Substitutions in a minibinder against a phage gp6-like head-tail connector protein

The starting design was an 85-residue minibinder that laid its second and third helices against a largely helical face of the target, a phage gp6-like head-tail connector protein from Burkholderiaceae. All structures and binding effects described here were predicted by computation, not measured.

Target sequence: MAIKQLVSFNRALSHLRVEAGEDDDAIKDLIDAASDIVVDYLKLKEIPDTWALEEGDTASTVPGPVRSAVLLVLGALYADREGTTAPLTPAVESLLIRLRDPAMA

Starting design: SNYDPANYFVAELLLEKTGRRITVYVSKRELKKAKSRLEVARLAILALFEAAERNGIEPGEEISPEDLRRIIKAVEAYAAYLAAQ

Computed backbone of the complex, before any changes:
């Protein structure tokens, strides 16, 4: 299935709190990836033709929960893209271990 | 395919918003095939969403950005361990 963006570029920039600029192509790639992940999760055979992005004064017809999921995933991918090759610190590793331990609350 | 523990990375996550404990399963085979950081992140995100569904959780309702960051980092660390073997 060809990837179809489920949120507009401008909506994505607003969500990420980033201005258009040097990273535009990378962000568009991440929108594609986030959209594809949500489509895969929903197990859609095809994206409905009635799903259209906002254009001018016309609002998006992609269902709100779908758009919210894409934006959530986009934010995580964007943070991970800027996330580092820096090794995990002992404090970060200890937190991850505690989150896996049933005794943590 | 099945959830044979020998074939899956298994992580428990306490969801930030509610404190609910969910178990996330990520295929070791798929992790070994991943060719990029984005592919690893994709596997982690899908696994978290599927774990949420198994627990009756709508991802948009209880899954926070922090939950996603935590699972992505855990799976990336495990993928690095696999690559070093």
């Amino acid at each position: 299935m060809a990837i179809k963006q489920l949120v507009s570029f401008n909506r994505a920039l607003s969500h990420l709190r980033v201005e258009a600029g040097e990273d535009d192509d990378a962000i568009k790639d991440l929108i594609d990836a986030a959209s594809d992940i949500v489509v895969d999760y929903l197990k859609l055979k095809e994206i409905p033709d009635t799903w259209a992005l906002e254009e001018g004064d016309t609002a998006s017809t992609v269902p709100g929960p779908v758009r919210s999921a894409v934006l959530l995933v986009l934010g995580a991918l964007y943070a991970d893209r800027e996330g580092t090759t820096a090794p995990l610190t002992p404090a970060v590793e200890s937190l991850l271990i505690r989150l896996r331990d049933p005794a943590m609350a | 395919s099945n959830y044979d523990p020998a074939n899956y990375f298994v992580a428990e996550l306490l969801l930030e918003k509610t404190g609910r404990r969910i178990t996330v399963y990520v295929s070791k085979r798929e992790l070994k095939k991943a060719k990029s950081r984005l592919e690893v992140a994709r596997l982690a995100i899908l696994a978290l969403f599927e774990a949420a569904e198994r627990n009756g959780i709508e991802p948009g309702e209880e899954i926070s950005p922090e939950d996603l960051r935590r699972i992505i980092k855990a799976v990336e660390a495990y993928a690095a361990y696999l690559a070093a073997q």

On binder helix 2, L38, I45, L46 and F49 covered a hydrophobic patch formed by target A33, I37, Y41, V73 and L77. Binder R42 formed salt bridges with target D36 and D40, and binder R37 with target D80. On helix 3, P65 and L68 rested against target L72. Below, residues belong to the binder unless marked as the target's.

1. R37Y+E53D was predicted to be neutral. Y37 lost the arginine's salt bridge and backbone hydrogen bond to target D80, while D53 settled against target Y41 in a shifted pose. The loss and gain may have cancelled, and the starting design remained the current lead.

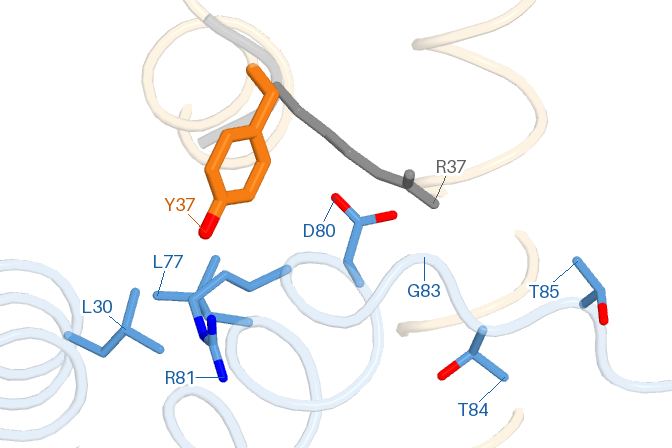
R37Y near target L77, D80 and T84, with the old side chain gray, the new one orange and target residues blue. Each close-up shows one of several predicted models, with close polar atoms joined by dashes; the text goes by what most predictions agree on, which may be fewer bonds.

2. E53A+L68W+K73Y+E76I underperformed badly in silico. The mutant could not be placed reliably on the target. L68 had fitted against target L72 and A76, where tryptophan may be too bulky, but the other substitutions could also have been responsible.

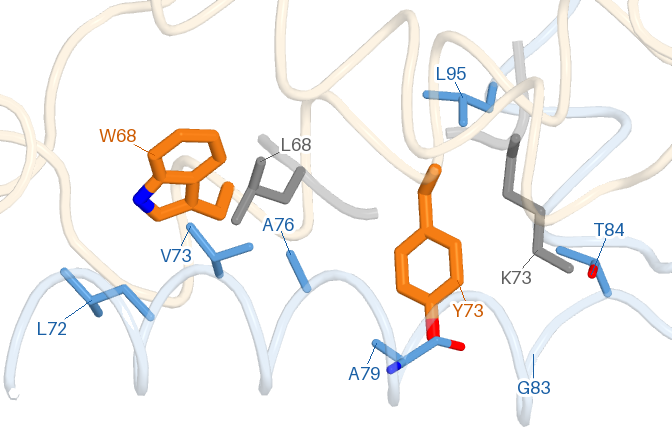
L68W and K73Y near target L72, A76, G83 and T84.

3. E53I+I72L was expected to be a much weaker binder. Its pose was uncertain. Previously, I72 had lain against target D80 and E53 had only grazed target Y41, modest contacts that did not explain so large a decline.

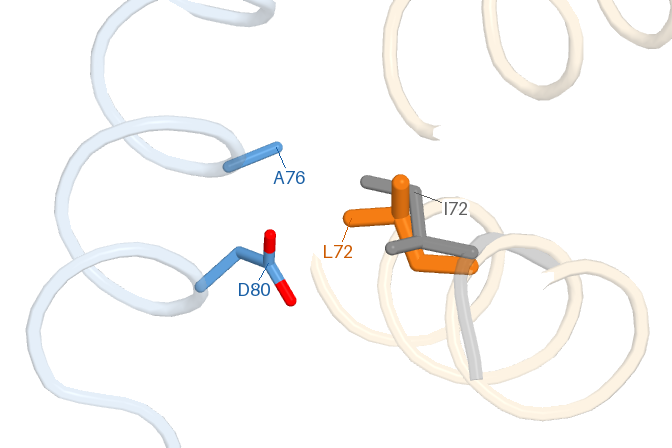
I72L beside target A76 and D80, with the mutant laid onto the earlier design's pose.

4. With G60A+E76Q, the modelled interaction got stronger, and this mutant became the current lead. E76 had held a negative charge near target D80, whereas neutral Q76 hydrogen-bonded to it. In the loop, A60 reached target A69, and a shift in pose brought E53 against target Y41 and I63 against target L72. Relief of repulsion and added packing were both plausible contributors.

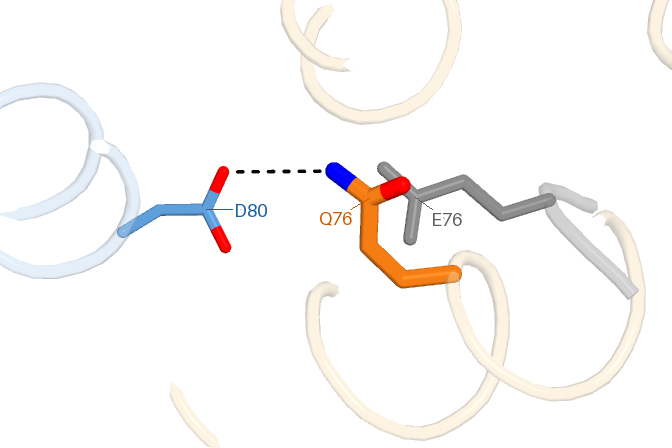
E76Q beside target D80.

5. F49S+A60F was predicted to be strongly deleterious. No dependable binding arrangement emerged. Serine removed the aromatic ring that had covered target Y41 and V73, while phenylalanine added bulk where A60 had met target A69. A cavity, crowding or both may have disrupted the fit.

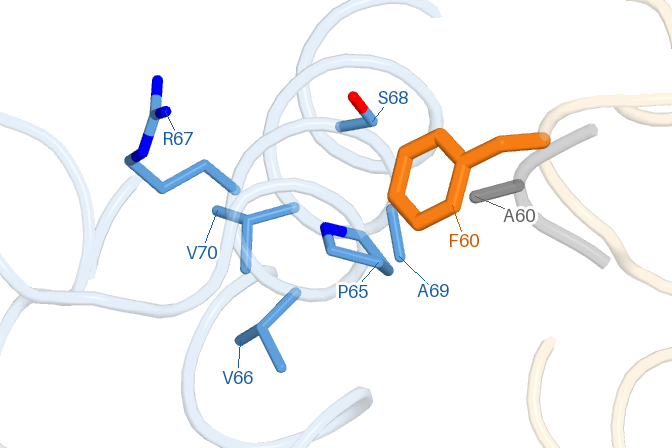
A60F near target P65, S68 and A69, with the mutant laid onto the earlier design's pose.

6. L46R+E53D underperformed the current lead in silico. L46 had nestled among target I37, D40 and Y41, but R46 found no lasting partner, despite the nearby acid. The pose moved, D53 only brushed target Y41 and K43, and R42 lost its salt bridge to target D40. This suggested that position 46 served mainly for nonpolar packing.

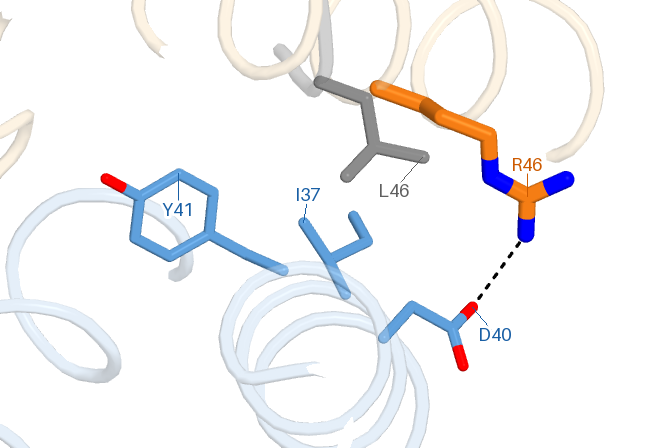
L46R near target I37, D40 and Y41.

7. E53D alone was predicted to be beneficial and was carried forward. Aspartate, one methylene shorter than glutamate, kept the packing against target Y41 and added a hydrogen bond as the pose adjusted. Its shorter reach probably suited the tyrosine hydroxyl. This isolated gain suggested that the accompanying substitutions had held back mutants 1 and 6.

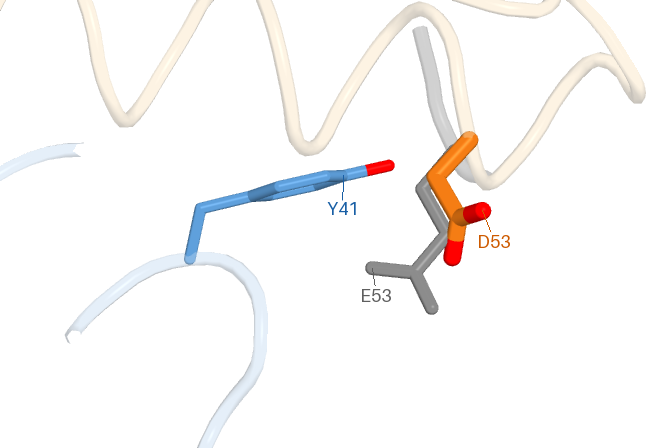
E53D beside target Y41.

8. R42Y+L46F+D53V+K73M made the modelled interaction far weaker. The complex had no reliable pose. The mutant gave up both the charge that paired R42 with target D36 and D40 and the carboxylate that bonded to target Y41, while adding aromatic bulk near target I37. These effects could not be separated.

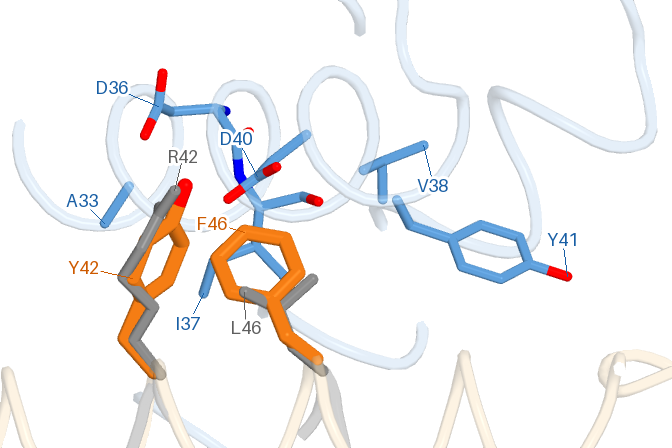
R42Y and L46F near target D36, I37, D40 and Y41, with the mutant laid onto the earlier design's pose.

9. K28R+R37G+I45A+R70A fell far below the current lead in silico. Its placement was unresolved. K28 and R70 had made little or no contact, so the likelier causes were the loss of the R37 salt bridge to target D80 and the truncation of I45, which had covered target I37, V73 and L77.

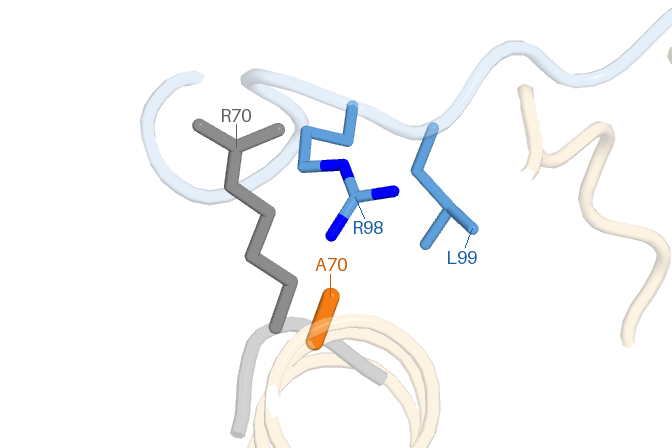
R70A near target R98 and L99.

10. I63L+S64T was expected to be a stronger binder and became the current lead. Both new loop residues only skimmed target L72, against which I63 had packed, while L68 gained contact with target V73. The loop may have let helix 3 seat better, although its own contacts did not explain the gain.

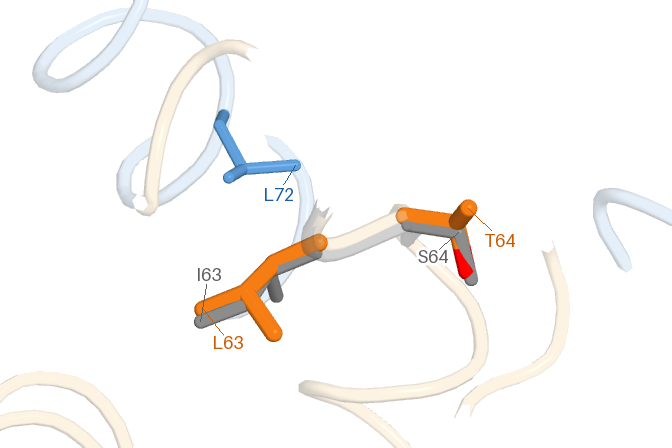
I63L and S64T beside target L72, with the old binder laid onto the new pose.

11. For L38Y+D53P, the prediction was strongly deleterious. Y38 lay against target L30 instead of target A33 and L77, and P53 lost the hydrogen bond to target Y41. P59 and I72 also lost packing. Proline may have strained helix 2, and tyrosine may have been too large for the leucine's site.

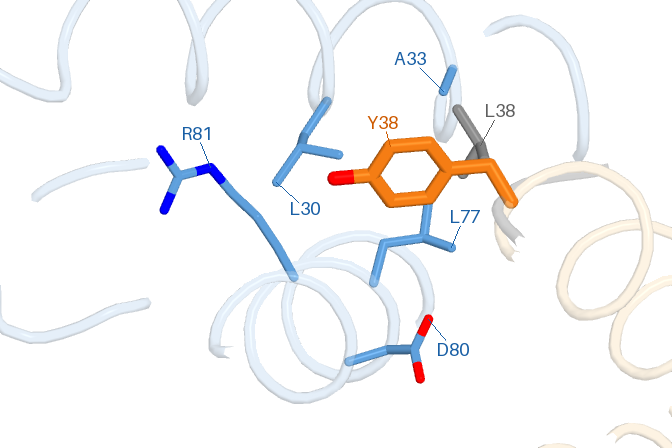
L38Y near target L30, A33 and L77.

12. The modelled interaction got weaker with R42K+L46F+P65E+Y78A. K42 still met target I37 but lacked the salt bridge to target D40, and F46 lost contact with target I37. A78 could not keep the tyrosine's hydrogen bond to target D101. E65 exchanged packing against target L72 for contact with target G75 and a hydrogen bond to target H15, apparently too little to compensate.

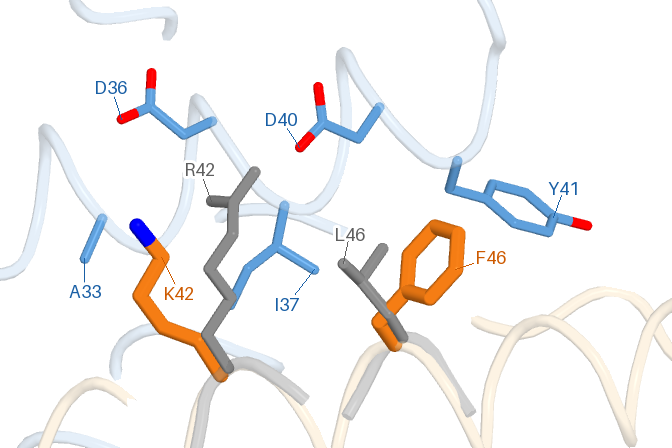
L46F and R42K near target D36, I37, D40 and Y41.

13. I45V+L63I was expected to bind much more weakly. V45 still reached target I37 and V73, but no longer target L77. I63 regained target L72, yet in the shifted pose A60 left target S68 and A69, and L68 left target V73. Shortening a central side chain and partly undoing mutant 10 could each have loosened the fit.

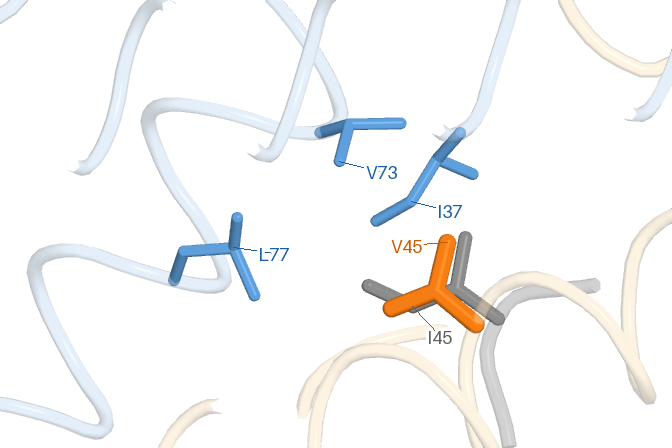
I45V near target I37, V73 and L77.

14. I22V+K35R+R37Y+R69I outperformed the current lead in silico and replaced it. Y37 traded the salt bridge to target D80 for a hydrogen bond and packed against target L77 and D80. Unlike R69, I69 engaged target A76 and D80. K73 now formed a salt bridge with target D80, while I72 and Q76 lost their interactions with it. V22 and R35 made no stable contact. R37Y had made none in mutant 1, so its role probably depended on its surroundings.

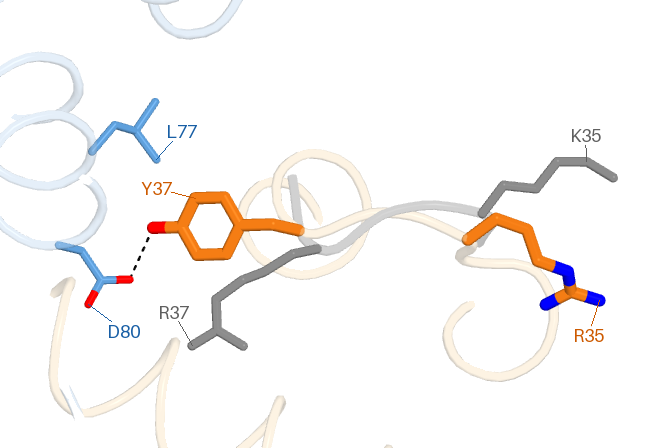
R37Y and K35R, shown with target L77 and D80.

15. L46T+A74Y was predicted to be highly deleterious. In an altered pose, T46 kept only a glancing contact with target I37, losing the leucine's packing against target I37, D40 and Y41. Y74 scarcely reached target V92. The smaller, more polar residue at position 46 seemed the likelier cause.

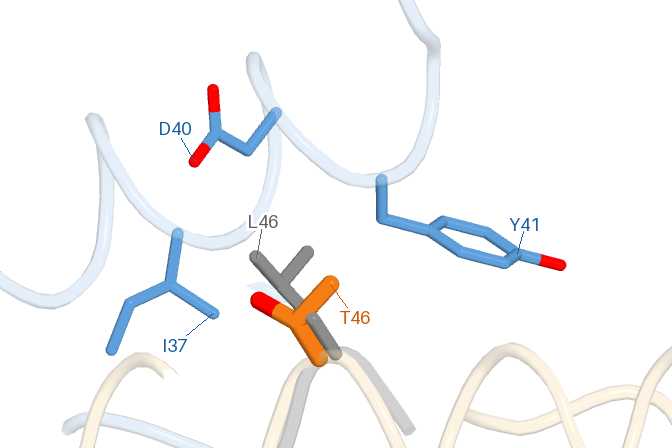
L46T near target I37, D40 and Y41.

16. K28V left the modelled interaction essentially unchanged and was not kept. Although the pose shifted, neither side chain at this helix 1 position held a contact with the target, consistent with a site outside the interface.

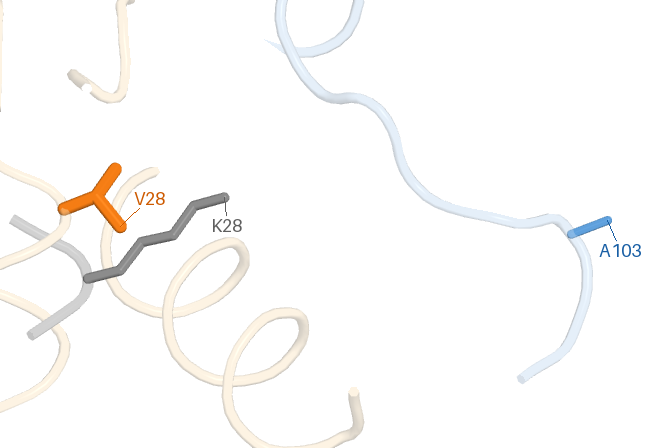
K28V, shown with target A103.

The best design overall was mutant 14, which carried I22V+K35R+R37Y+E53D+G60A+I63L+S64T+R69I+E76Q. Its interface was modelled with confidence, and it was expected to be a far stronger binder than the starting design.

Final design: SNYDPANYFVAELLLEKTGRRVTVYVSKRELKKARSYLEVARLAILALFEAADRNGIEPAEELTPEDLIRIIKAVQAYAAYLAAQ

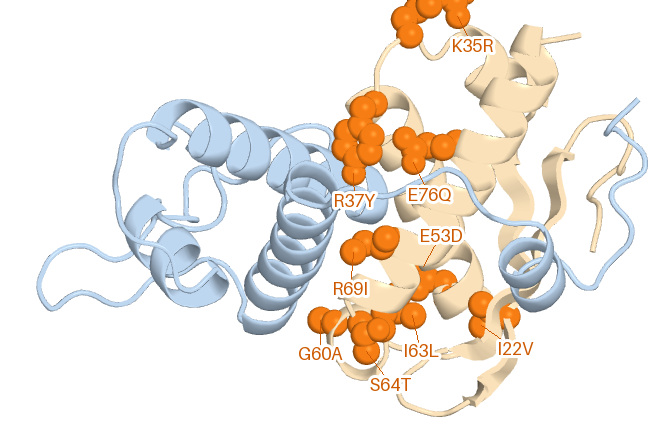
The final complex, with the target pale blue, the binder pale orange and side chains that differ from the start as orange spheres.

Overall, the predictions favored a closely fitted hydrophobic face on helix 2, with L38, I45, L46 and F49 covering target A33, I37, Y41, V73 and L77. A small A60 near target A69, and nonpolar P65, L68 and I69 across target L72 and A76, extended this surface. Around it, they favored arginine at position 42 for target D40 and aspartate at position 53 for target Y41, the only gain traced to a single substitution. Target D80 was best matched by hydrogen-bond donors and positive charge, finally Y37 and K73, with a neutral residue at position 76. The predictions argued against an acid beside target D80, proline in helix 2, and shrinking, enlarging or charging the central hydrophobic residues, although those cautions rested on combined substitutions.